The binding site on this Bradyrhizobium mobilization protein poses a problem of mixed chemistry. Its helices present aliphatic and aromatic side chains among lysine, arginine and acidic residues, so a binder has to cover nonpolar surface while accommodating charges of both signs. The binder here is a 123-residue nanobody.

Target sequence: MSDISAARSDTDELARRRSLAAARQSRETERGALLQKLIQTENKALELRDWVARQETKEQDGLSPEMRRLIVWAKELLCDMERFLLPAELSELLEARDLFPETDELADPLGDPPPLRPWGR

Starting nanobody sequence: QVQLVETGGGLVQAGGSLRLSCAASGSTDFVMTMGWFRQAPGKEREFVATINLVSDLTYYADSVKGRFTISRDNGKNMVYLQMHSLKPEDTAIYYCAASFRPRLLSVESVSYWGQGTQVTVSS

This is the structural model for those sequences.
């Protein structure tokens, strides 16, 4: 059936499904990027925590004033990083980014549509 | 070390639009936030907008909410400030800023500054 109206309707539906598939692909990329950044941030915080802990085992009277100021600054940075990583804060950021919704409104019950063909050389 | 280079400043009529860009280069591993501050003649440098590079969450000064949008490129160290509905009071030198802190809301939190780019809004 090569009805012009039917062909236009099929083209519109395919375009809609391709838009959904593109949105799902973009969301997967954002999910991966966010997870990687969260893991890296947690590792940096752990390294900083370990470094601070090692400084606090040292004889404090023997530290230079510059070293003491560095330790204070580093502890403030660590406090900020650890606050950012608290479960309540991470839950807020996940909700704000809406990358893992309870209802997946980007789902396509028919699966992925045929991809668009790129122009060749 | 982190170098920040701003582009996109200029002269624009009130009600107009302008887009600022900031490229960050160097040792950016610990940079958690980037943002924009501005300084009008005779005034102190003030916060405009910030974006957390981990979460992509944004925060704005009340004076620019709804008119300015901060964004960034994924995978690149580029941050943008899209400015709409510009007013003469938006006239200032705009500075890109980067911070090791997860929140960048004041000058005390800034780790690195750019050189600044002039934005002039004529009436």
């Amino acid at each position: 059936m090569s009805d012009i109206s039917a062909a236009r309707s099929d083209t519109d539906e395919l375009a809609r499904r391709r838009s959904l598939a593109a949105a799902r692909q973009s969301r997967e990329t954002e999910r991966g990027a966010l997870l990687q950044k969260l893991i890296q941030t947690e590792n940096k915080a752990l390294e900083l925590r370990d470094w601070v802990a090692r400084q606090e085992t040292k004889e404090q009277d023997g530290l230079s004033p510059e070293m003491r100021r560095l330790i204070v600054w580093a502890k403030e940075l660590l406090c900020d990083m650890e606050r950012f990583l608290l479960p309540a804060e991470l839950s807020e950021l996940l909700e704000a980014r809406d990358l893992f919704p309870e209802t997946d409104e980007l789902a396509d019950p028919l699966g992925d549509p045929p991809p668009l063909r790129p122009w060749g050389r | 070390q982190v170098q920040l280079v701003e582009t996109g400043g200029g002269l624009v009529q009130a009600g107009g639009s302008l887009r600022l860009s900031c490229a960050a280069s160097g040792s950016t591993d610990f940079v958690m936030t980037m943002g924009w501050f501005r300084q009008a003649p005779g005034k102190e440098r003030e916060f405009v907008a910030t974006i957390n590079l981990v979460s992509d969450l944004t925060y704005y000064a009340d004076s620019v909410k709804g008119r300015f949008t901060i964004s960034r490129d994924n995978g690149k160290n580029m941050v943008y400030l899209q400015m709409h509905s510009l007013k003469p009071e938006d006239t200032a030198i705009y500075y890109c800023a980067a911070s090791f802190r997860p929140r960048l809301l004041s000058v005390e939190s800034v780790s690195y500054w750019g050189q600044g780019t002039q934005v002039t809004v004529s009436s």

Residues are numbered sequentially along each chain, not by an antibody scheme. All structures and binding outcomes are computational estimates, and none has been measured.

In the starting model, CDR1 residues D29 and F30 meet target K44. In CDR2, V54 lies against target K37 and F84, while S55, D56 and L57 cover target L93, A96 and R97. CDR3 sets F100 against target W73 and L77, and P102 against target D80 and F84; its R101 and R103 form salt bridges to the target's acidic residues. Each trial is compared with the parent, the best design up to that point.

## Trial 1: P102G

The model indicates that P102G weakens the interface. The parent's CDR3 proline rests against target D80 and F84, whereas the glycine variant cannot be placed reliably on the target. Glycine removes nonpolar surface and frees the backbone, and either effect could be responsible. The starting design remains the parent.

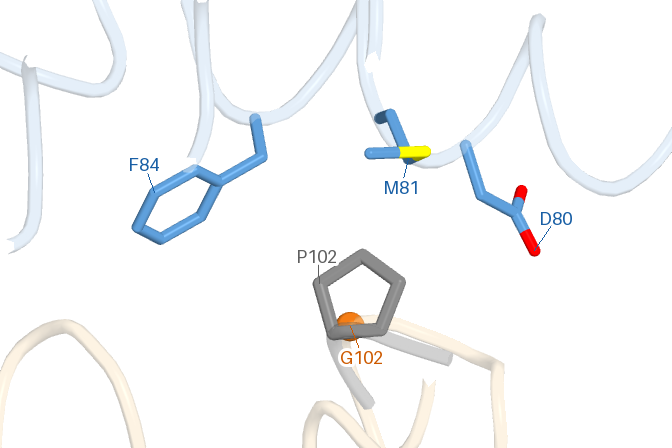
P102G near target D80, M81 and F84, with the old side chain in gray, the new one in orange and target residues in blue. In every panel, a dashed line is a polar contact in that particular model; only those that persist from model to model count as bonds in the text.

## Trial 2: D29Q and S55N

Modeled together, D29Q and S55N appear to impair binding. In the parent, CDR1 residue D29 makes a backbone hydrogen bond to target K44, and CDR2 residue S55 makes one to target R97 while touching target L93. The variant's placement is uncertain, and neither new amide can be blamed individually. Both mutations are dropped.

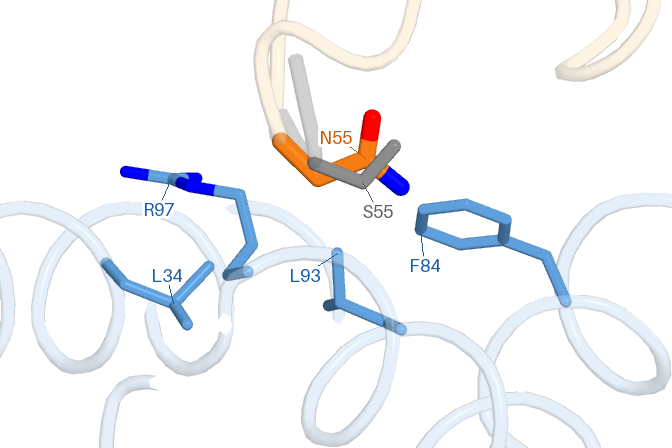
S55N among target L34, F84, L93 and R97.

## Trial 3: L105K

L105K yields a binder predicted to be about equivalent to the parent. Neither leucine nor lysine at this CDR3 position makes persistent contact with the target, which probably explains why the added charge matters little. The parent is unchanged.

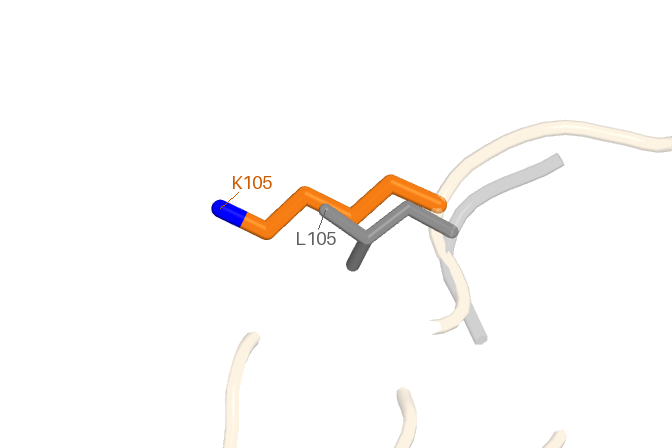
L105K, with no target residue close enough to be drawn.

## Trial 4: F100L and L105K

In the F100L/L105K variant, the predicted hold on the target is stronger. CDR3 residue L100 meets target W73 and L77, as the phenylalanine does. Binder K105 stays clear of the target, and binder R101 loses its hydrogen bond to the backbone of target E76. Since L105K alone is neutral, F100L is the likely source of the gain. Leucine may fit this nonpolar patch more easily, although the contacts do not show why. Both mutations are carried forward.

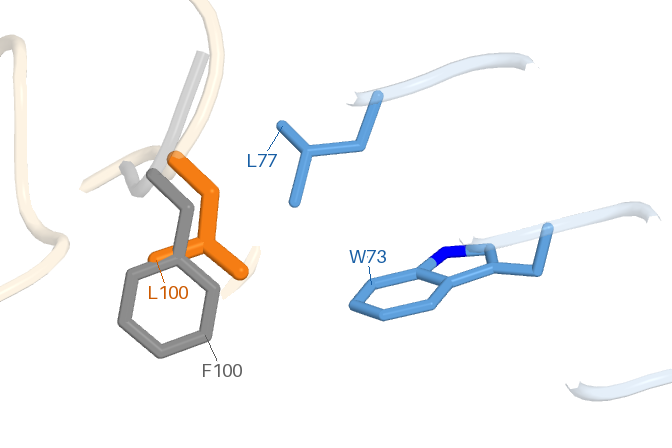
F100L beside target W73 and L77.

## Trial 5: L57I

For L57I, the computed verdict is an impaired binder. The parent's CDR2 leucine only grazes target L93, A96 and R97, and isoleucine keeps no consistent contact. Binder S55 also loses its backbone hydrogen bond to target R97. Branching closer to the backbone may shift this part of the loop. Leucine is retained.

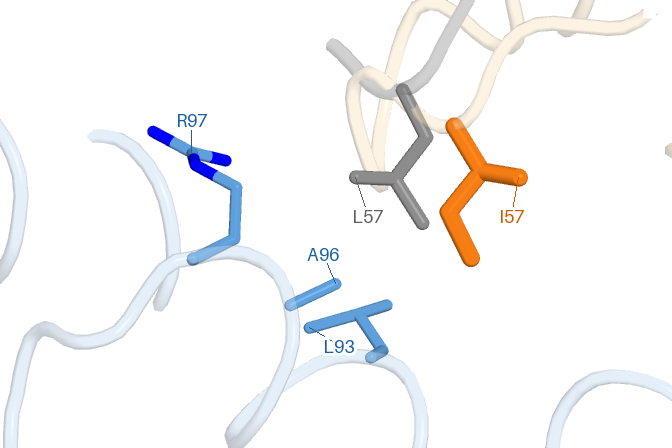
L57I near target L93, A96 and R97.

## Trial 6: V54I

The net prediction for V54I is poorer binding. The longer CDR2 side chain keeps valine's contacts with target K37 and F84 and also reaches target T41. Binder I54 gains a backbone hydrogen bond to target R97, but binder S55 loses its own. This exchange suggests a loop adjustment that the extra contact does not repay. Valine stays.

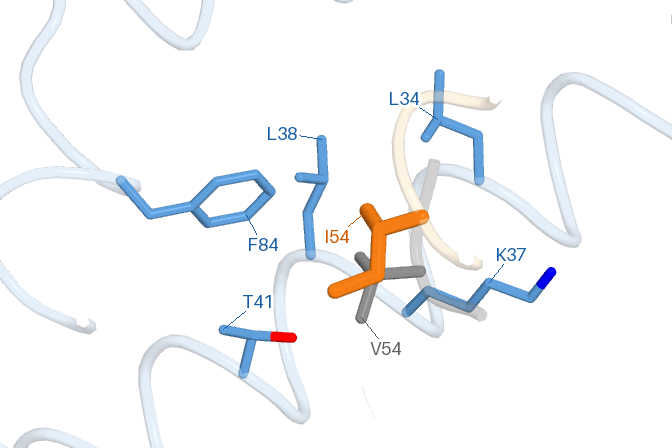
V54I among target L34, K37, L38, T41 and F84.

## Trial 7: P102M

According to the model, P102M strengthens the interface. Methionine preserves proline's contacts with target D80 and F84, extends to target M81, and adds a backbone hydrogen bond to target D80. Unlike proline, it has a backbone NH to donate, and its flexible, nonpolar side chain plausibly adapts to the helical surface. The gain comes even though binder M32 and N52 draw away from target F84 and binder R101 loses its salt bridge to target D80. This variant becomes the parent.

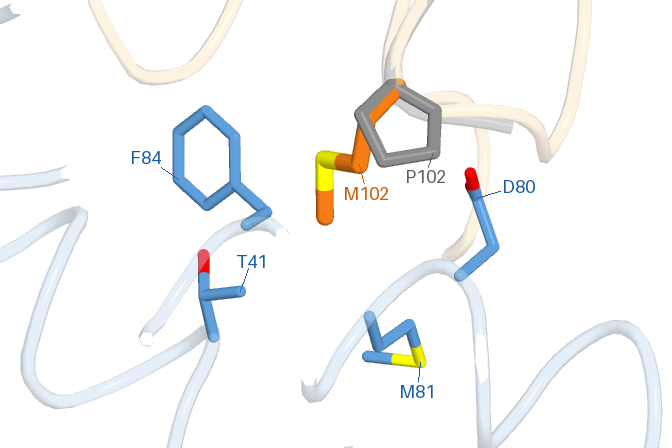
P102M among target T41, D80, M81 and F84.

## Trial 8: M102Y

The next substitution modeled, M102Y, appears to impair binding. Tyrosine keeps the backbone hydrogen bond and the contacts with target D80 and F84, but not with target M81. Binder M32 now meets target T41 and F84, and binder R101 leans against target D80, without offsetting the change. A rigid ring may conform to this site less well than methionine, which is retained.

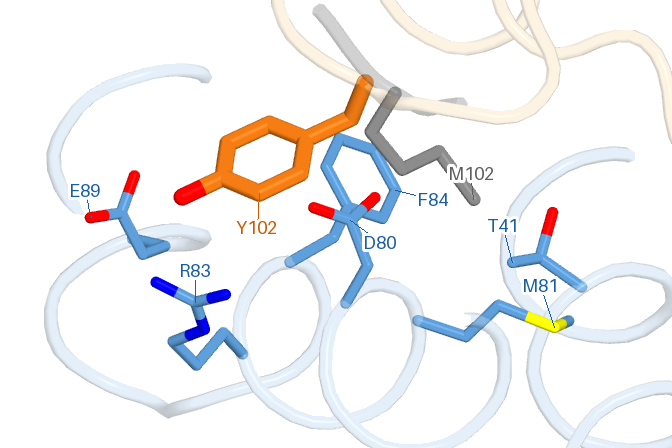
M102Y surrounded by target T41, D80, M81, R83, F84 and E89.

## Trial 9: M102Q

Applied to the same parent, M102Q yields a much looser predicted binder. The backbone hydrogen bond to target D80 survives, but the side chain rests only against target F84. New contacts from binder F30 to target M81 and from binder M32 to target F84 do not compensate. Glutamine is close to methionine in length and flexibility, so its polar amide is the likely liability. It is not kept.

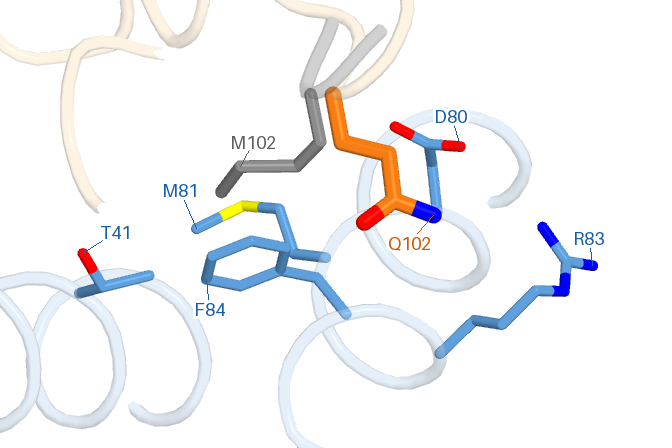
M102Q near target T41, D80, M81, R83 and F84.

## Trial 10: M102F

With M102F, the binder's modeled hold on the target is weaker. Phenylalanine keeps the backbone hydrogen bond and the contacts with target D80, M81 and F84, and it adds target T41. Binder R101 also gains contact with target D80. The contacts alone therefore do not explain the loss, but together with tyrosine the result suggests that shape matters as well as hydrophobicity. Methionine remains.

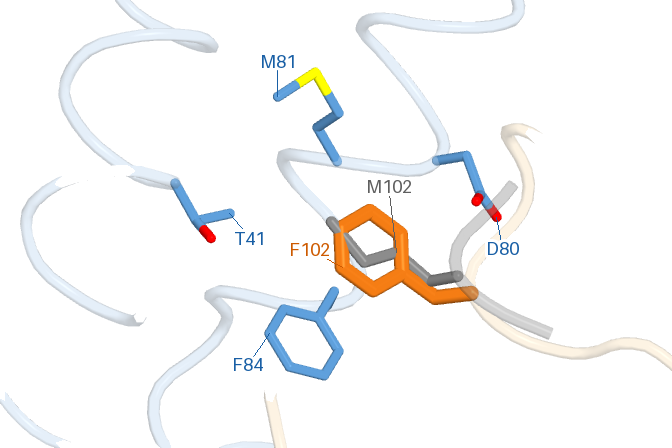
M102F among target T41, D80, M81 and F84.

## Trial 11: D29N and S55G

The predicted verdict on D29N with S55G is a severely impaired binder. The parent's backbone hydrogen bonds from these positions to target K44 and R97 cannot be assessed in the variant, which has no dependable placement. Removing a charge near the target lysine or loosening CDR2 with glycine could each contribute, but the trial does not separate them. Neither is kept.

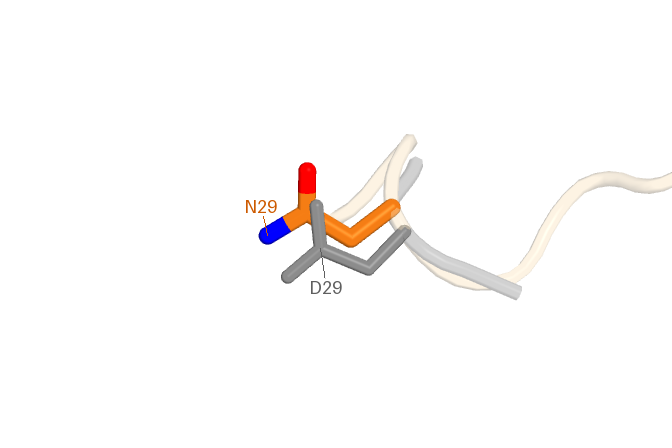
D29N with the variant laid onto the parent's pose, where no target residue is close enough to be drawn.

## Trial 12: F30W

Overall, F30W is predicted to improve binding. The CDR1 phenylalanine lies against target K44, and tryptophan keeps that contact while reaching target M81. Binder R101 also gains contact with target D80. The larger indole plausibly spans the lysine's aliphatic stem and the nearby methionine, covering more nonpolar surface. The mutation is carried into the new parent.

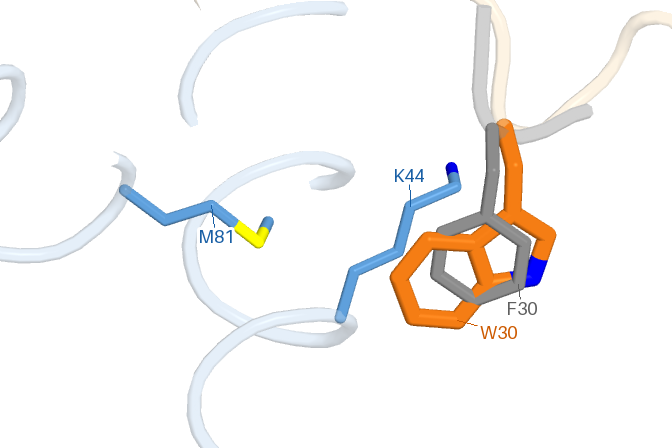
F30W beside target K44 and M81.

## Trial 13: N52D

The model indicates that N52D greatly weakens the interface. This CDR2 asparagine only brushes target F84, and aspartate makes no lasting contact, a difference too small to explain the result. The two side chains are nearly the same shape, so the cost may lie in placing a charge beside nonpolar surface or in disturbing hydrogen bonds within the loop. Asparagine is retained.

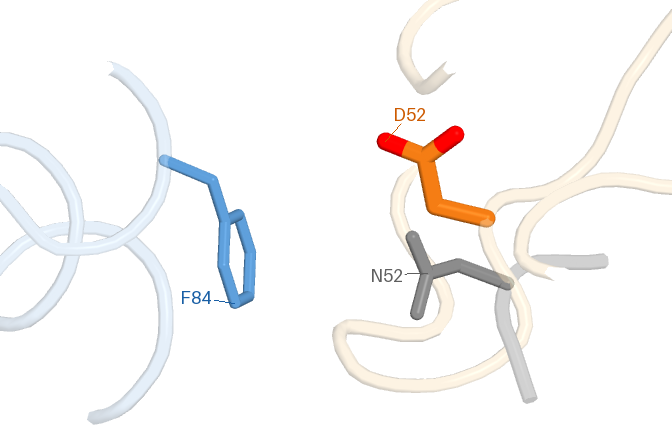
N52D near target F84.

## Trial 14: V54I

Modeled on the current parent, V54I appears to leave binding essentially unaffected. Isoleucine meets target K37 and F84 just as valine does, while binder R101 loses contact with target D80. Unlike in trial 6, binder S55 keeps its hydrogen bond to target R97, which may explain the milder outcome. The extra methylene brings no predicted benefit in either background, and valine stays.

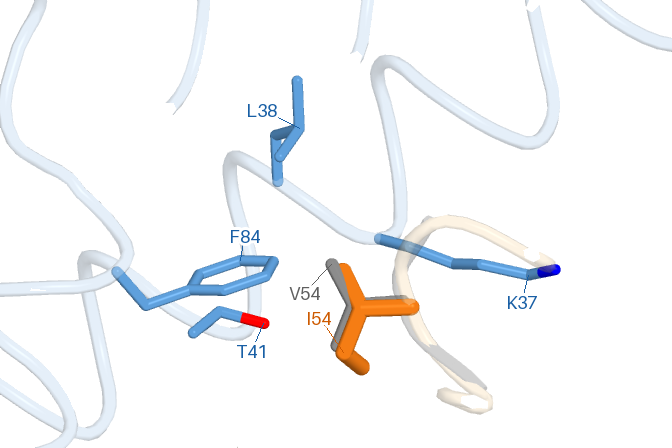
V54I among target K37, L38, T41 and F84.

## Trial 15: W30L and S55D

Combining W30L with S55D yields a binder expected to be looser. Leucine in CDR1 gives up tryptophan's contacts with target K44 and M81. Aspartate in CDR2 keeps serine's contact with target L93 and backbone hydrogen bond to target R97, and also touches target F84. Both the lost aromatic surface and a carboxylate beside nonpolar residues are plausible costs. The pair is dropped.

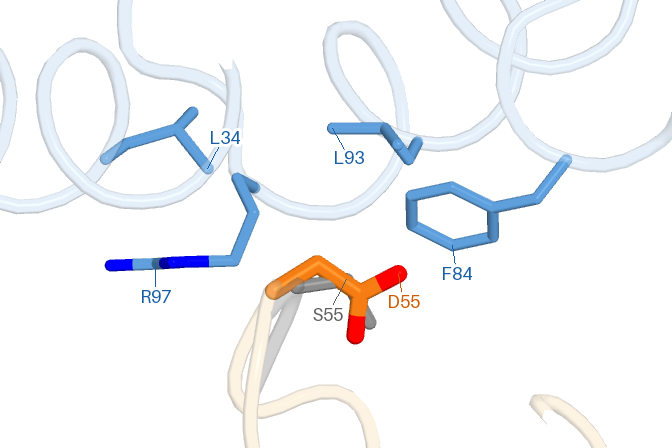
S55D among target L34, F84, L93 and R97.

## Trial 16: M32E and M102Y

In the M32E/M102Y variant, the computed hold on the target is far weaker. In the parent, CDR1 residue M32 lies against target K44, and binder M102 against target D80 and F84. The variant cannot be positioned with confidence, so there is no evidence that glutamate pairs with the lysine. M102Y is already unfavorable in an earlier parent, and the share due to M32E is unresolved. Both methionines stay.

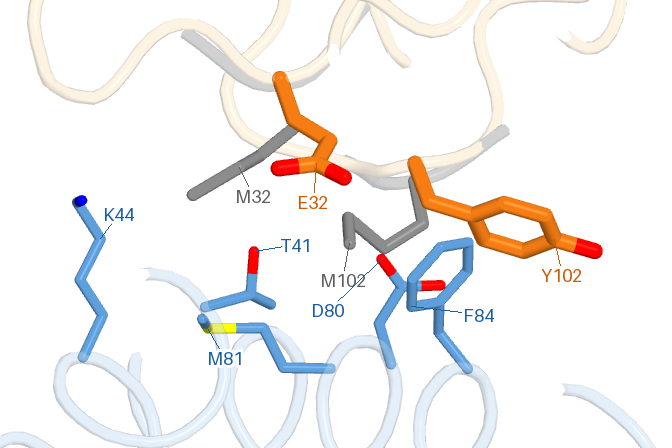
M102Y and M32E, laid onto the parent's pose, near target T41, K44, D80, M81 and F84.

## Trial 17: L57W and M102I

For L57W with M102I, the modeled verdict is a greatly impaired binder. Binder W57 meets target E92 in place of target L93, A96 and R97. Binder I102 still touches target D80 and F84 but lacks the backbone hydrogen bond. Binder M32, S55 and R101 lose their links to target K44, R97 and D80, respectively, and framework R72 approaches the like charge of target R97. These dispersed changes suggest a shifted binder, attributable to neither mutation alone. The parent stands.

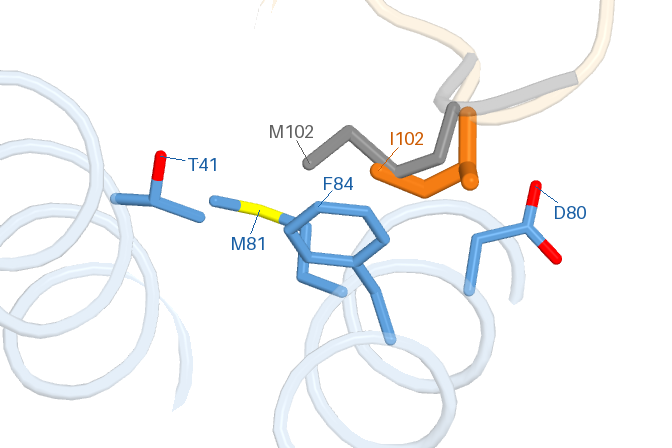
M102I among target T41, D80, M81 and F84.

## Trial 18: D29I

On balance, D29I is predicted to give poorer binding. The parent's CDR1 aspartate has only marginal contact with target K44, whereas isoleucine makes a backbone hydrogen bond to it, so the contacts do not account for the loss. Aspartate may offer a longer-range attraction to the lysine or favor the loop's conformation. It is retained.

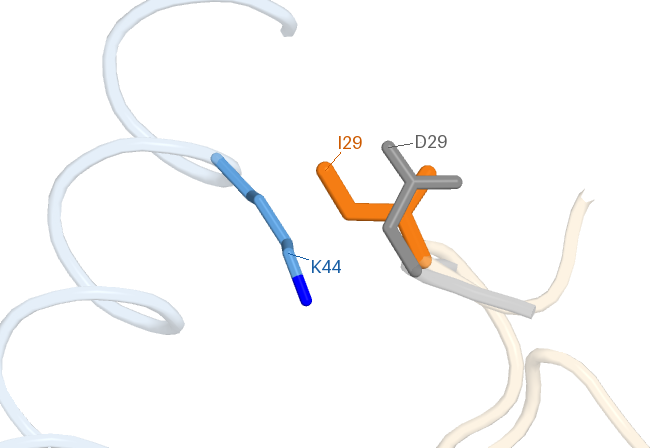
D29I near target K44.

## Final design and site preferences

The best design is the parent established in trial 12. It carries F30W, F100L, P102M and L105K, has a confidently modeled interface, and is predicted to bind far better than the starting nanobody.

Final nanobody sequence: QVQLVETGGGLVQAGGSLRLSCAASGSTDWVMTMGWFRQAPGKEREFVATINLVSDLTYYADSVKGRFTISRDNGKNMVYLQMHSLKPEDTAIYYCAASLRMRLKSVESVSYWGQGTQVTVSS

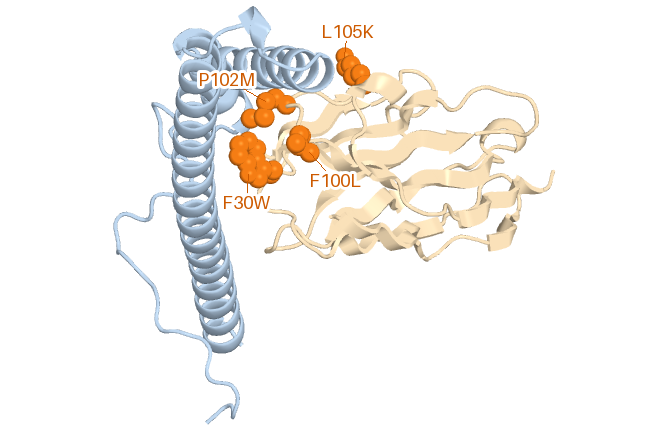
The whole final complex, with the target in pale blue, the binder in pale orange and side chains that differ from the start as orange spheres.

The predictions favor well-fitted nonpolar side chains at three binder positions. Position 30 suits a large aromatic that spans target K44 and M81. Position 100 appears to suit leucine against target L77. Position 102 suits a flexible methionine against target D80 and F84, with its backbone hydrogen-bonded to that aspartate. Binder M32 supports the contact with target K44, while position 105 accepts either leucine or lysine.

In CDR2, the predictions favor the starting arrangement: V54 against target K37 and F84, L57 over target L93, A96 and R97, and a backbone hydrogen bond from S55 and a salt bridge from D56 to that arginine. They disfavor aspartate at binder position 52, isoleucine at 29 or 57, and glycine, glutamine or aromatic rings at 102. Added contacts alone do not ensure a predicted gain: on this target, the shape and polarity of each side chain appear to matter more than how many residues it touches.